Editing an antibody Fv against a Dorea WYL domain-containing protein

The starting design was an antibody Fv, modelled with its heavy chain against two helices of a WYL domain-containing protein from Dorea and its light chain across the neighbouring strands. All structures and binding outcomes here were computed, and none was tested experimentally.

Target: MFQKVKEAIISHKMLCIVYVNTRGEVIERVICPLKMVYKAKSWYIKAFCMNKSDFRIFKLTRIIQVRIMEKFFNPMEFPQEEKKEIKANCENIILRFPQEMAYRIYDEFEVDEINQDDNGDFIISATMPIDEWLIGYLLSFGSKVCIIEPKYLKKIVYNEAKKICEQNKP

Starting design: VH: QVQLQQSGAELVRPGTSVKVSCKASGYTFTNNVIEWIKQRPGQGLEWIGVIAPRFDVENYNEKFRVKATLTADKSSSTAYMQLSSLTSDDSAVYFCARGQFDYWGQGTLVTVSA VL: DIVMTQAAPSVPVTPGESVSISCRSSKSLPDPYTRFGFFWFLQRPGQSPQVLIYRVSKRYSGVPDRFSGSGSGTAFTLRISRVEAEDVGVYYCMQRVNGLYTFGSGTRLEIK

Here is the predicted structure of the unmutated complex.
Amino acid sequence: MFQKVKEAIISHKMLCIVYVNTRGEVIERVICPLKMVYKAKSWYIKAFCMNKSDFRIFKLTRIIQVRIMEKFFNPMEFPQEEKKEIKANCENIILRFPQEMAYRIYDEFEVDEINQDDNGDFIISATMPIDEWLIGYLLSFGSKVCIIEPKYLKKIVYNEAKKICEQNKP
Amino acid sequence: QVQLQQSGAELVRPGTSVKVSCKASGYTFTNNVIEWIKQRPGQGLEWIGVIAPRFDVENYNEKFRVKATLTADKSSSTAYMQLSSLTSDDSAVYFCARGQFDYWGQGTLVTVSA
Amino acid sequence: DIVMTQAAPSVPVTPGESVSISCRSSKSLPDPYTRFGFFWFLQRPGQSPQVLIYRVSKRYSGVPDRFSGSGSGTAFTLRISRVEAEDVGVYYCMQRVNGLYTFGSGTRLEIK
Repeated sequence: MFQKVKEAIISHKMLCIVYVNTRGEVIERVICPLKMVYKAKSWYIKAFCMNKSDFRIFKLTRIIQVRIMEKFFNPMEFPQEEKKEIKANCENIILRFPQEMAYRIYDEFEVDEINQDDNGDFIISATMPIDEWLIGYLLSFGSKVCIIEPKYLKKIVYNEAKKICEQNKP
Repeated sequence: QVQLQQSGAELVRPGTSVKVSCKASGYTFTNNVIEWIKQRPGQGLEWIGVIAPRFDVENYNEKFRVKATLTADKSSSTAYMQLSSLTSDDSAVYFCARGQFDYWGQGTLVTVSA
Repeated sequence: DIVMTQAAPSVPVTPGESVSISCRSSKSLPDPYTRFGFFWFLQRPGQSPQVLIYRVSKRYSGVPDRFSGSGSGTAFTLRISRVEAEDVGVYYCMQRVNGLYTFGSGTRLEIK
């Protein structure tokens, strides 16, 4: 899938994608793929959507199928509204992990996001949207993650963990 | 464009309560937080607290935990701050701001007068 | 319990000159704890504050490159080169620690 999208970007060919939207509906879109962006351990496609006549960002993992079309598109640039130094809907997050998490930390974070303290604990600094994906991601670490900042995120994760305990009470 | 529109100036008596509103537009209200900041006349800035409307979670500066109550109405994209048991020390301009402090409301003047 | 001190309450400047505004914190925390939660703001007369610098040294979008931030530990500096008339206002530092944002006392920049 990744290689097909990359080839279509290089050759300026349209893609037909089968995509799962945020409501869980399976939809078909014809897109002009412009650029691939890697962020928060996920690949995204910046594209012009022919069906909506507007620029959209598609998450690669939500694409069920991709087909390279024989139809070409003219070069165009994705809007630069996202040039702001502080991204809208994002927060500066600080996490602490014990040394034993090295196997995930070096795979899942960029070198400039990774620091270690004097105890050998990992201190991760990243800018991420505060959404349900992030909550699920943080919970995927079980008891190995400590959320240092922001404190309201720590409260959100605490509340969710409490619900998990109640839901699964023996 | 992102905008935070605050309610108008308030003139109130000591011992009463007041509720300041902050209406968000130009972005998805539940995708960010609202911060609240106090500025007394001729003085600096004080952080009051934050609300995350998506998750119904607040975090307060302990100094304001009893004084201020932060709420949000997702259907109207509006955040609220209620100040209780008002005294003259509560006379100030109160700002709302989006997370990372990138957009601020215009401020709401609250004057507590006997 | 962090106190942020801006020792100079007012700094006069001649247009075209450079100026530095200092901010000191009462506690030192390891990077990135301090770096990720540190901001500089400008409040022009009659206006709401606006962010200039985040993460100690990163300029917010649209902020001229004549604004720069630096520092570590307990000592932080905002430098303004080639000061313009529109730079007049009060400059605040701010640091986040344990979910608490604490502003500095403010430094008023005045044109001579």

Binder residues carry H: or L: and are numbered sequentially along each chain; unprefixed residues belong to the target. CDR-H2 covered Ile135, Tyr152 and Ile156, CDR-L1 lay over Ile94 and Ile123, and CDR-L3 met Glu149. Each variant was built on, and compared with, the best design so far, called the working design.

With H:Asp102Thr + L:Gly99Asp, the modelled interface improved. In CDR-H3, threonine reached Ile86, where aspartate had made no lasting contact. In CDR-L3, the new aspartate lay against Pro150 and Lys151 and hydrogen-bonded to the Lys151 backbone. Threonine's methyl suits an isoleucine, and an acid suits a lysine's surroundings, so either could have helped. Both edits were kept.

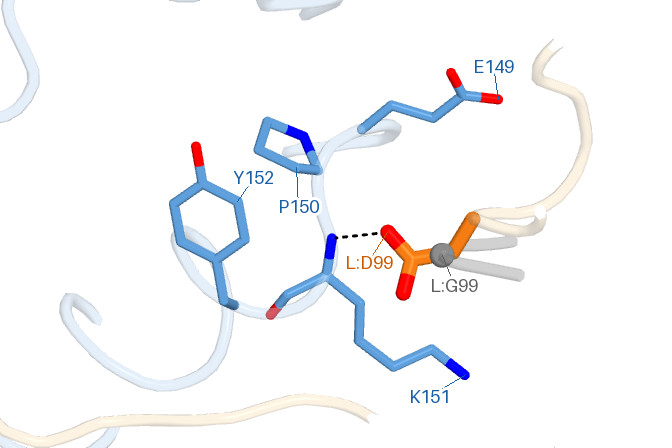
L:Gly99Asp beside Glu149, Pro150, Lys151 and Tyr152, with the old residue gray, the new one orange and the target blue. The close-ups each come from a single predicted structure, whose polar contacts are dashed; only those that persist from model to model count as bonds in the text.

L:Phe36Leu + L:Val97His left predicted affinity about the same. The smaller leucine in CDR-L1 retained Asn92, Ile94 and Ser125, gave up Ile93 and Ala126, and added a backbone hydrogen bond to Asn92, perhaps an even trade. L:His97 only grazed Glu149, as valine had. Neither edit was adopted.

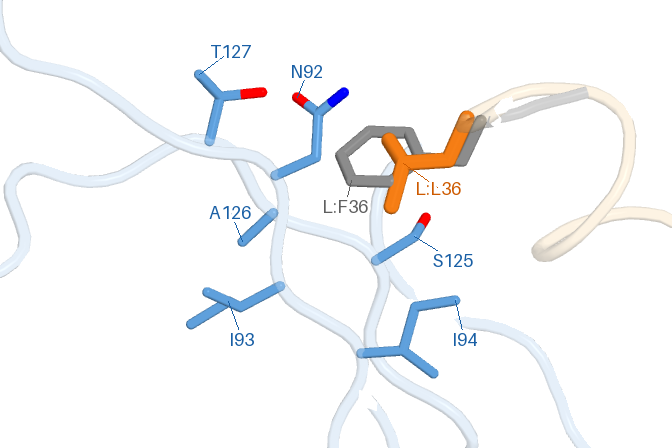
L:Phe36Leu with Asn92, Ile93, Ile94, Ser125 and Ala126.

H:Glu58Asp + L:Arg59Ser came out level in the prediction and was set aside. The CDR-H2 acid bonded to Lys155 through its backbone, so shortening the side chain preserved that link. In CDR-L2, serine merely brushed Lys84, and arginine had held no persistent contact.

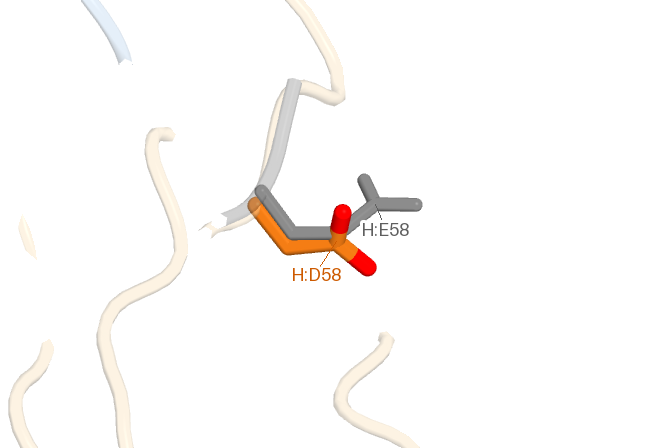
H:Glu58Asp, with no target residue near enough to draw.

Predicted affinity increased with L:Asp31Glu + L:Arg55Asp. Glutamate in CDR-L1 just reached Asn115, while the CDR-L2 change exchanged a hydrogen bond to Thr127 for a faint contact with Asn92. Nearby, L:Tyr33 gained packing against Ile123. These small shifts do not clearly explain the gain. The pair joined the working design.

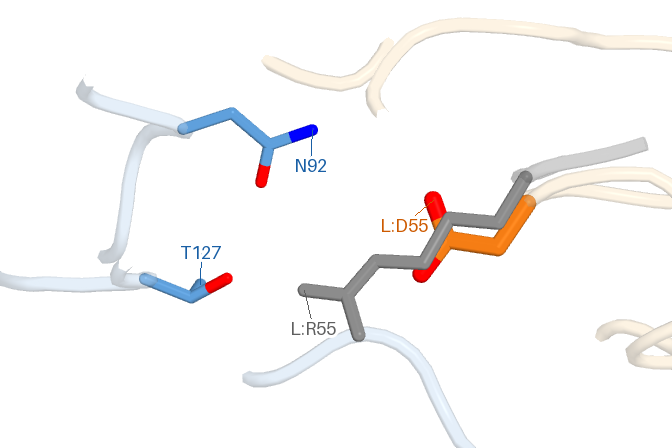
L:Arg55Asp near Asn92 and Thr127.

H:Asn31Ser + H:Phe55Leu was far less likely to bind, by the model, which could no longer place the Fv reliably. H:Asn31 had touched only Asn89, whereas H:Phe55 had spanned Ile130, Asp131, Glu132, Ile135 and Ile156. Losing a broad ring from that largely hydrophobic patch is the likelier cause, though it was not tested alone. The variant was dropped.

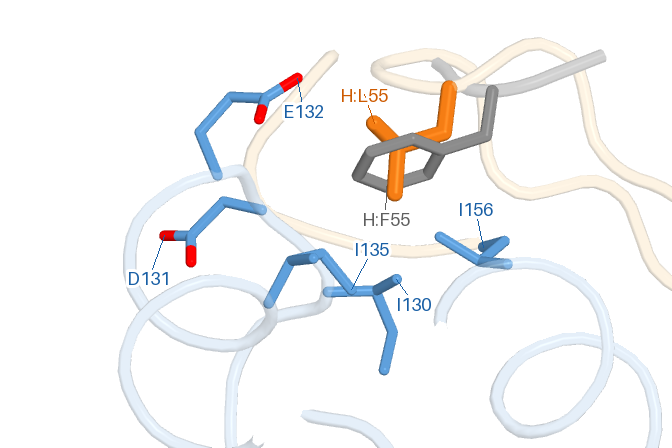
H:Phe55Leu with Ile130, Asp131, Glu132, Ile135 and Ile156.

The modelled interface deteriorated sharply with L:Phe36Met + L:Asp99Asn, which was also discarded. Flexible methionine lost both Ile93 and Ile94, the second of which leucine had held. Asparagine kept its bond to the Lys151 backbone but lost Pro150, the bond to Glu149 and the negative charge. Either side of the pair could account for the decline.

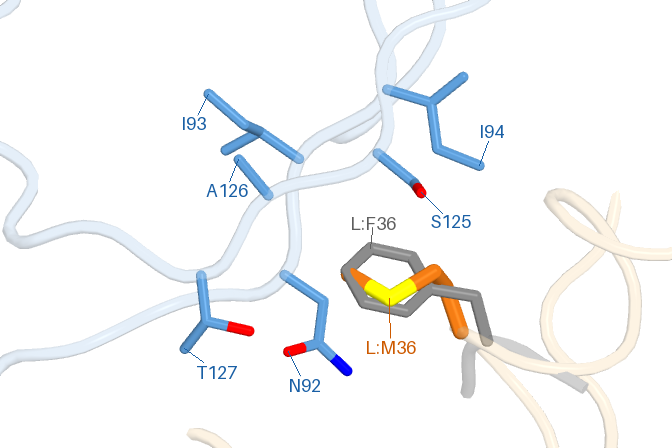
L:Phe36Met facing Asn92, Ile93, Ile94, Ser125 and Ala126.

H:Gly99Phe + L:Pro32Val fell far behind in the prediction, yielded no dependable binding pose, and was rejected. The CDR-H3 glycine had sat at the edge of Glu91, where a ring may not fit. The CDR-L1 proline had rested on Asn115, Ile123 and Ser125, and its rigidity may also have shaped the loop.

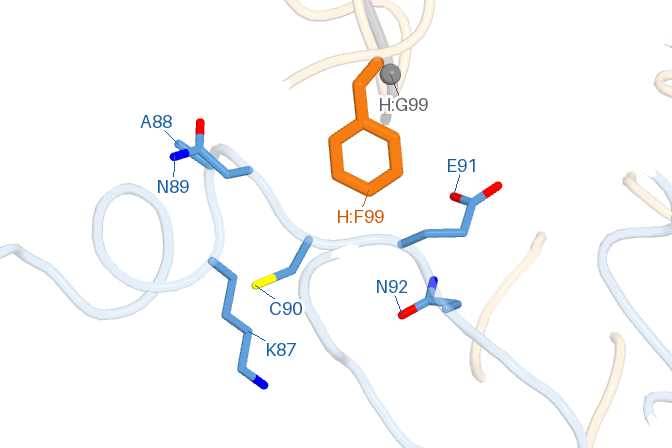
H:Gly99Phe beside the target stretch from Lys87 to Asn92.

H:Arg54Trp + H:Gly99Gln was expected to reduce affinity greatly and was not kept. Tryptophan still hydrogen-bonded to Glu132, but arginine's salt bridge there and its packing on Asp131 were gone, leaving an acidic patch without its positive partner. Glutamine bonded to the Cys90 backbone, yet H:Val33 lost Glu91, possibly through crowding.

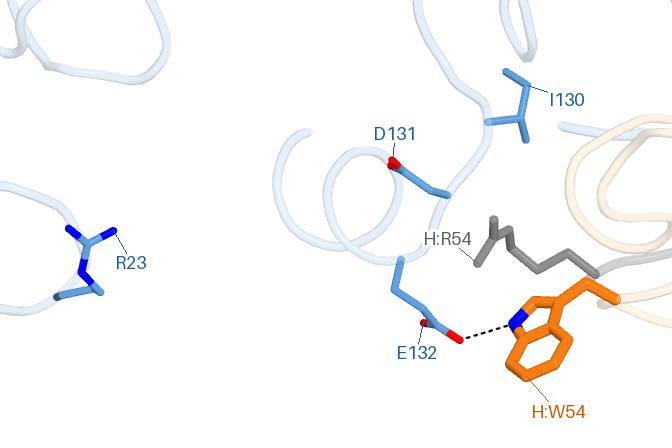
H:Arg54Trp near Ile130, Asp131 and Glu132.

Predicted affinity decreased steeply with L:Phe39Leu + L:Asp99Tyr, so the working design stood. Leucine forfeited a marginal contact with Ile86. Tyrosine extended the packing to Tyr152 but lost the bond to the Lys151 backbone, and L:Tyr54 lost two backbone bonds elsewhere. Both replacements of L:Asp99 had removed its charge, hinting that the acid mattered, although each had a companion edit.

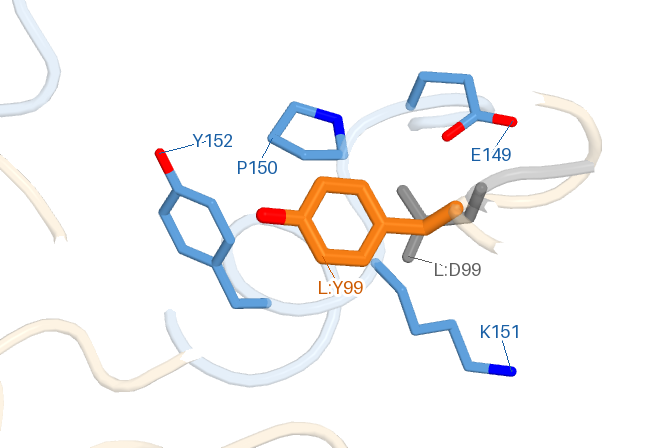
L:Asp99Tyr with Glu149, Pro150, Lys151 and Tyr152.

H:Gly99His + L:Lys58Asp came out well behind in the prediction and was abandoned. Its new contacts looked attractive: histidine bonded to Glu91 and the Cys90 backbone, and the CDR-L2 aspartate turned simple packing on Lys84 into a salt bridge. However, H:Val33 lost Glu91 and H:Gln100 lost its bond to Asn92. Every larger residue tried at H:Gly99 had accompanied a large decline, suggesting little room there.

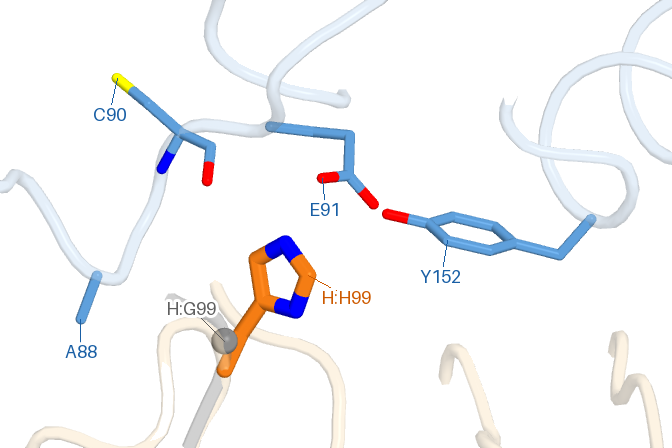
H:Gly99His among Ala88, Cys90, Glu91 and Tyr152.

With L:Phe36Leu + L:Tyr54Phe, the modelled interface deteriorated, and neither edit was retained. The framework phenylalanine still lay on Glu85 and Ile86 but, lacking a hydroxyl, lost tyrosine's bonds to the backbone of Lys84, Glu85 and Ile86. Leucine's earlier neutral showing points toward the hydroxyl, although this time leucine also lost Ser125, and L:Arg96 lost its bond to the Asn92 backbone.

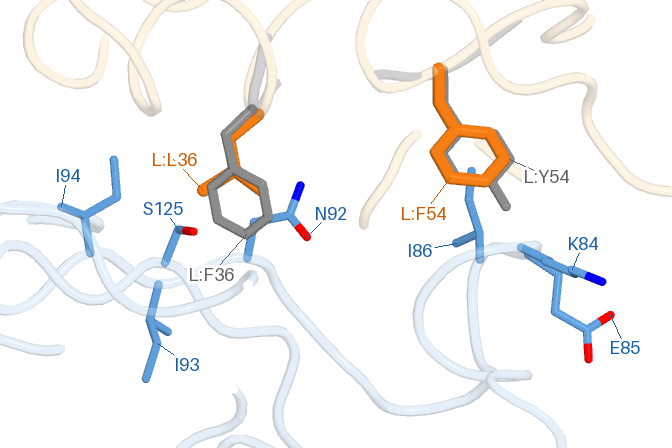
L:Phe36Leu and L:Tyr54Phe with Lys84, Glu85, Ile86, Asn92 and Ile94.

H:Val33Asp + L:Asn98Leu was expected to reduce affinity substantially and was turned down. In CDR-H1, valine had packed against Glu91 and Tyr152. Aspartate hydrogen-bonded to both but put a negative charge next to Glu91, and repulsion probably outweighed those bonds. L:Leu98 preserved the backbone bond to Glu149.

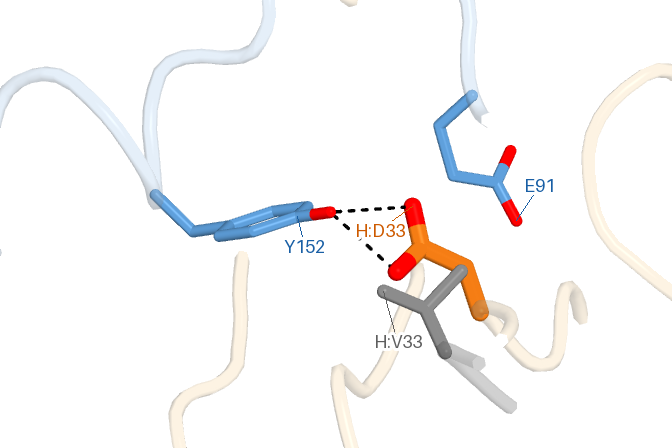
H:Val33Asp beside Glu91 and Tyr152.

By the model, H:Arg98Val + L:Pro32Gln was much less likely to bind, and it was not carried forward. Valine lost only a glancing contact with Ala88, while glutamine held Ile123 but let go of Asn115 and Ser125. New salt bridges from L:Arg35 to Asp112 and L:Arg96 to Glu91 did not compensate. As with the earlier valine at L:Pro32, losing the proline may have unsettled CDR-L1.

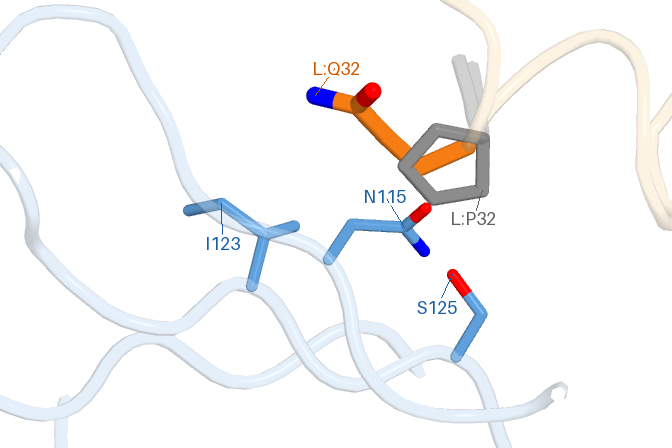
L:Pro32Gln with Asn115, Ile123 and Ser125.

H:Ala52Val + L:Ser61Leu came out ahead in the prediction and was adopted. Valine stayed on Tyr152, offering the ring more hydrophobic surface. In CDR-L2, leucine replaced a hydrogen bond to Glu85 with packing on Lys84 and Glu85. L:Tyr54 lost its bonds to those two residues, so they were evidently dispensable here. Added nonpolar contact at either site could explain the gain.

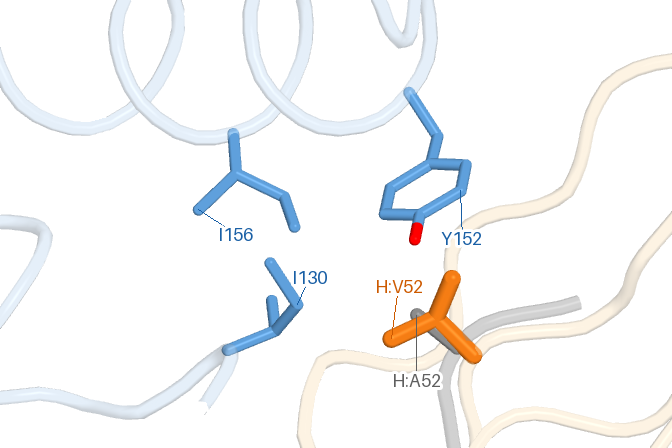
H:Ala52Val near Ile130, Tyr152 and Ile156.

The best design overall therefore carried H:Ala52Val + H:Asp102Thr + L:Asp31Glu + L:Arg55Asp + L:Ser61Leu + L:Gly99Asp. It was predicted to bind far better than the start, with a confidently modelled interface.

Final design: VH: QVQLQQSGAELVRPGTSVKVSCKASGYTFTNNVIEWIKQRPGQGLEWIGVIVPRFDVENYNEKFRVKATLTADKSSSTAYMQLSSLTSDDSAVYFCARGQFTYWGQGTLVTVSA VL: DIVMTQAAPSVPVTPGESVSISCRSSKSLPEPYTRFGFFWFLQRPGQSPQVLIYDVSKRYLGVPDRFSGSGSGTAFTLRISRVEAEDVGVYYCMQRVNDLYTFGSGTRLEIK

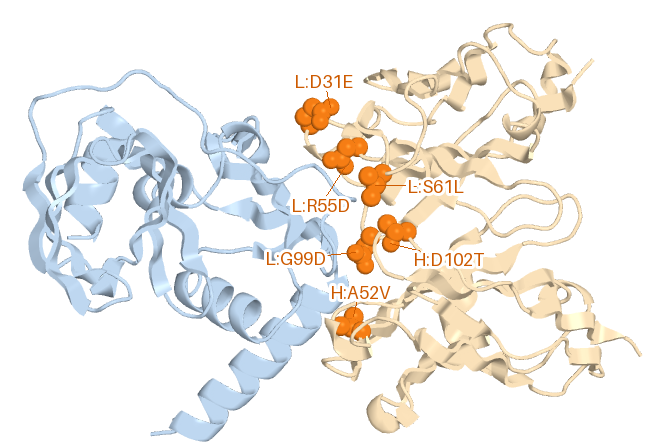
The final complex, with the target pale blue, the binder pale orange and the changed side chains as orange spheres.

Since all edits came in pairs, the preferences at single positions remain inferences. On the helical side, the predictions favored an aromatic H:Phe55 over the isoleucines, compact hydrophobic H:Val33 and H:Val52 against Tyr152, and a positive H:Arg54 at Glu132. On the strands they favored a rigid L:Pro32 and an aromatic L:Phe36, with leucine tolerated there in one pairing. They also favored an acidic L:Asp99 beside Lys151, and H:Thr102, L:Tyr54 and L:Leu61 along the loop from Lys84 to Ile86. They argued against bulk at H:Gly99, further negative charge beside Glu91, and new polar bonds bought at the cost of existing packing.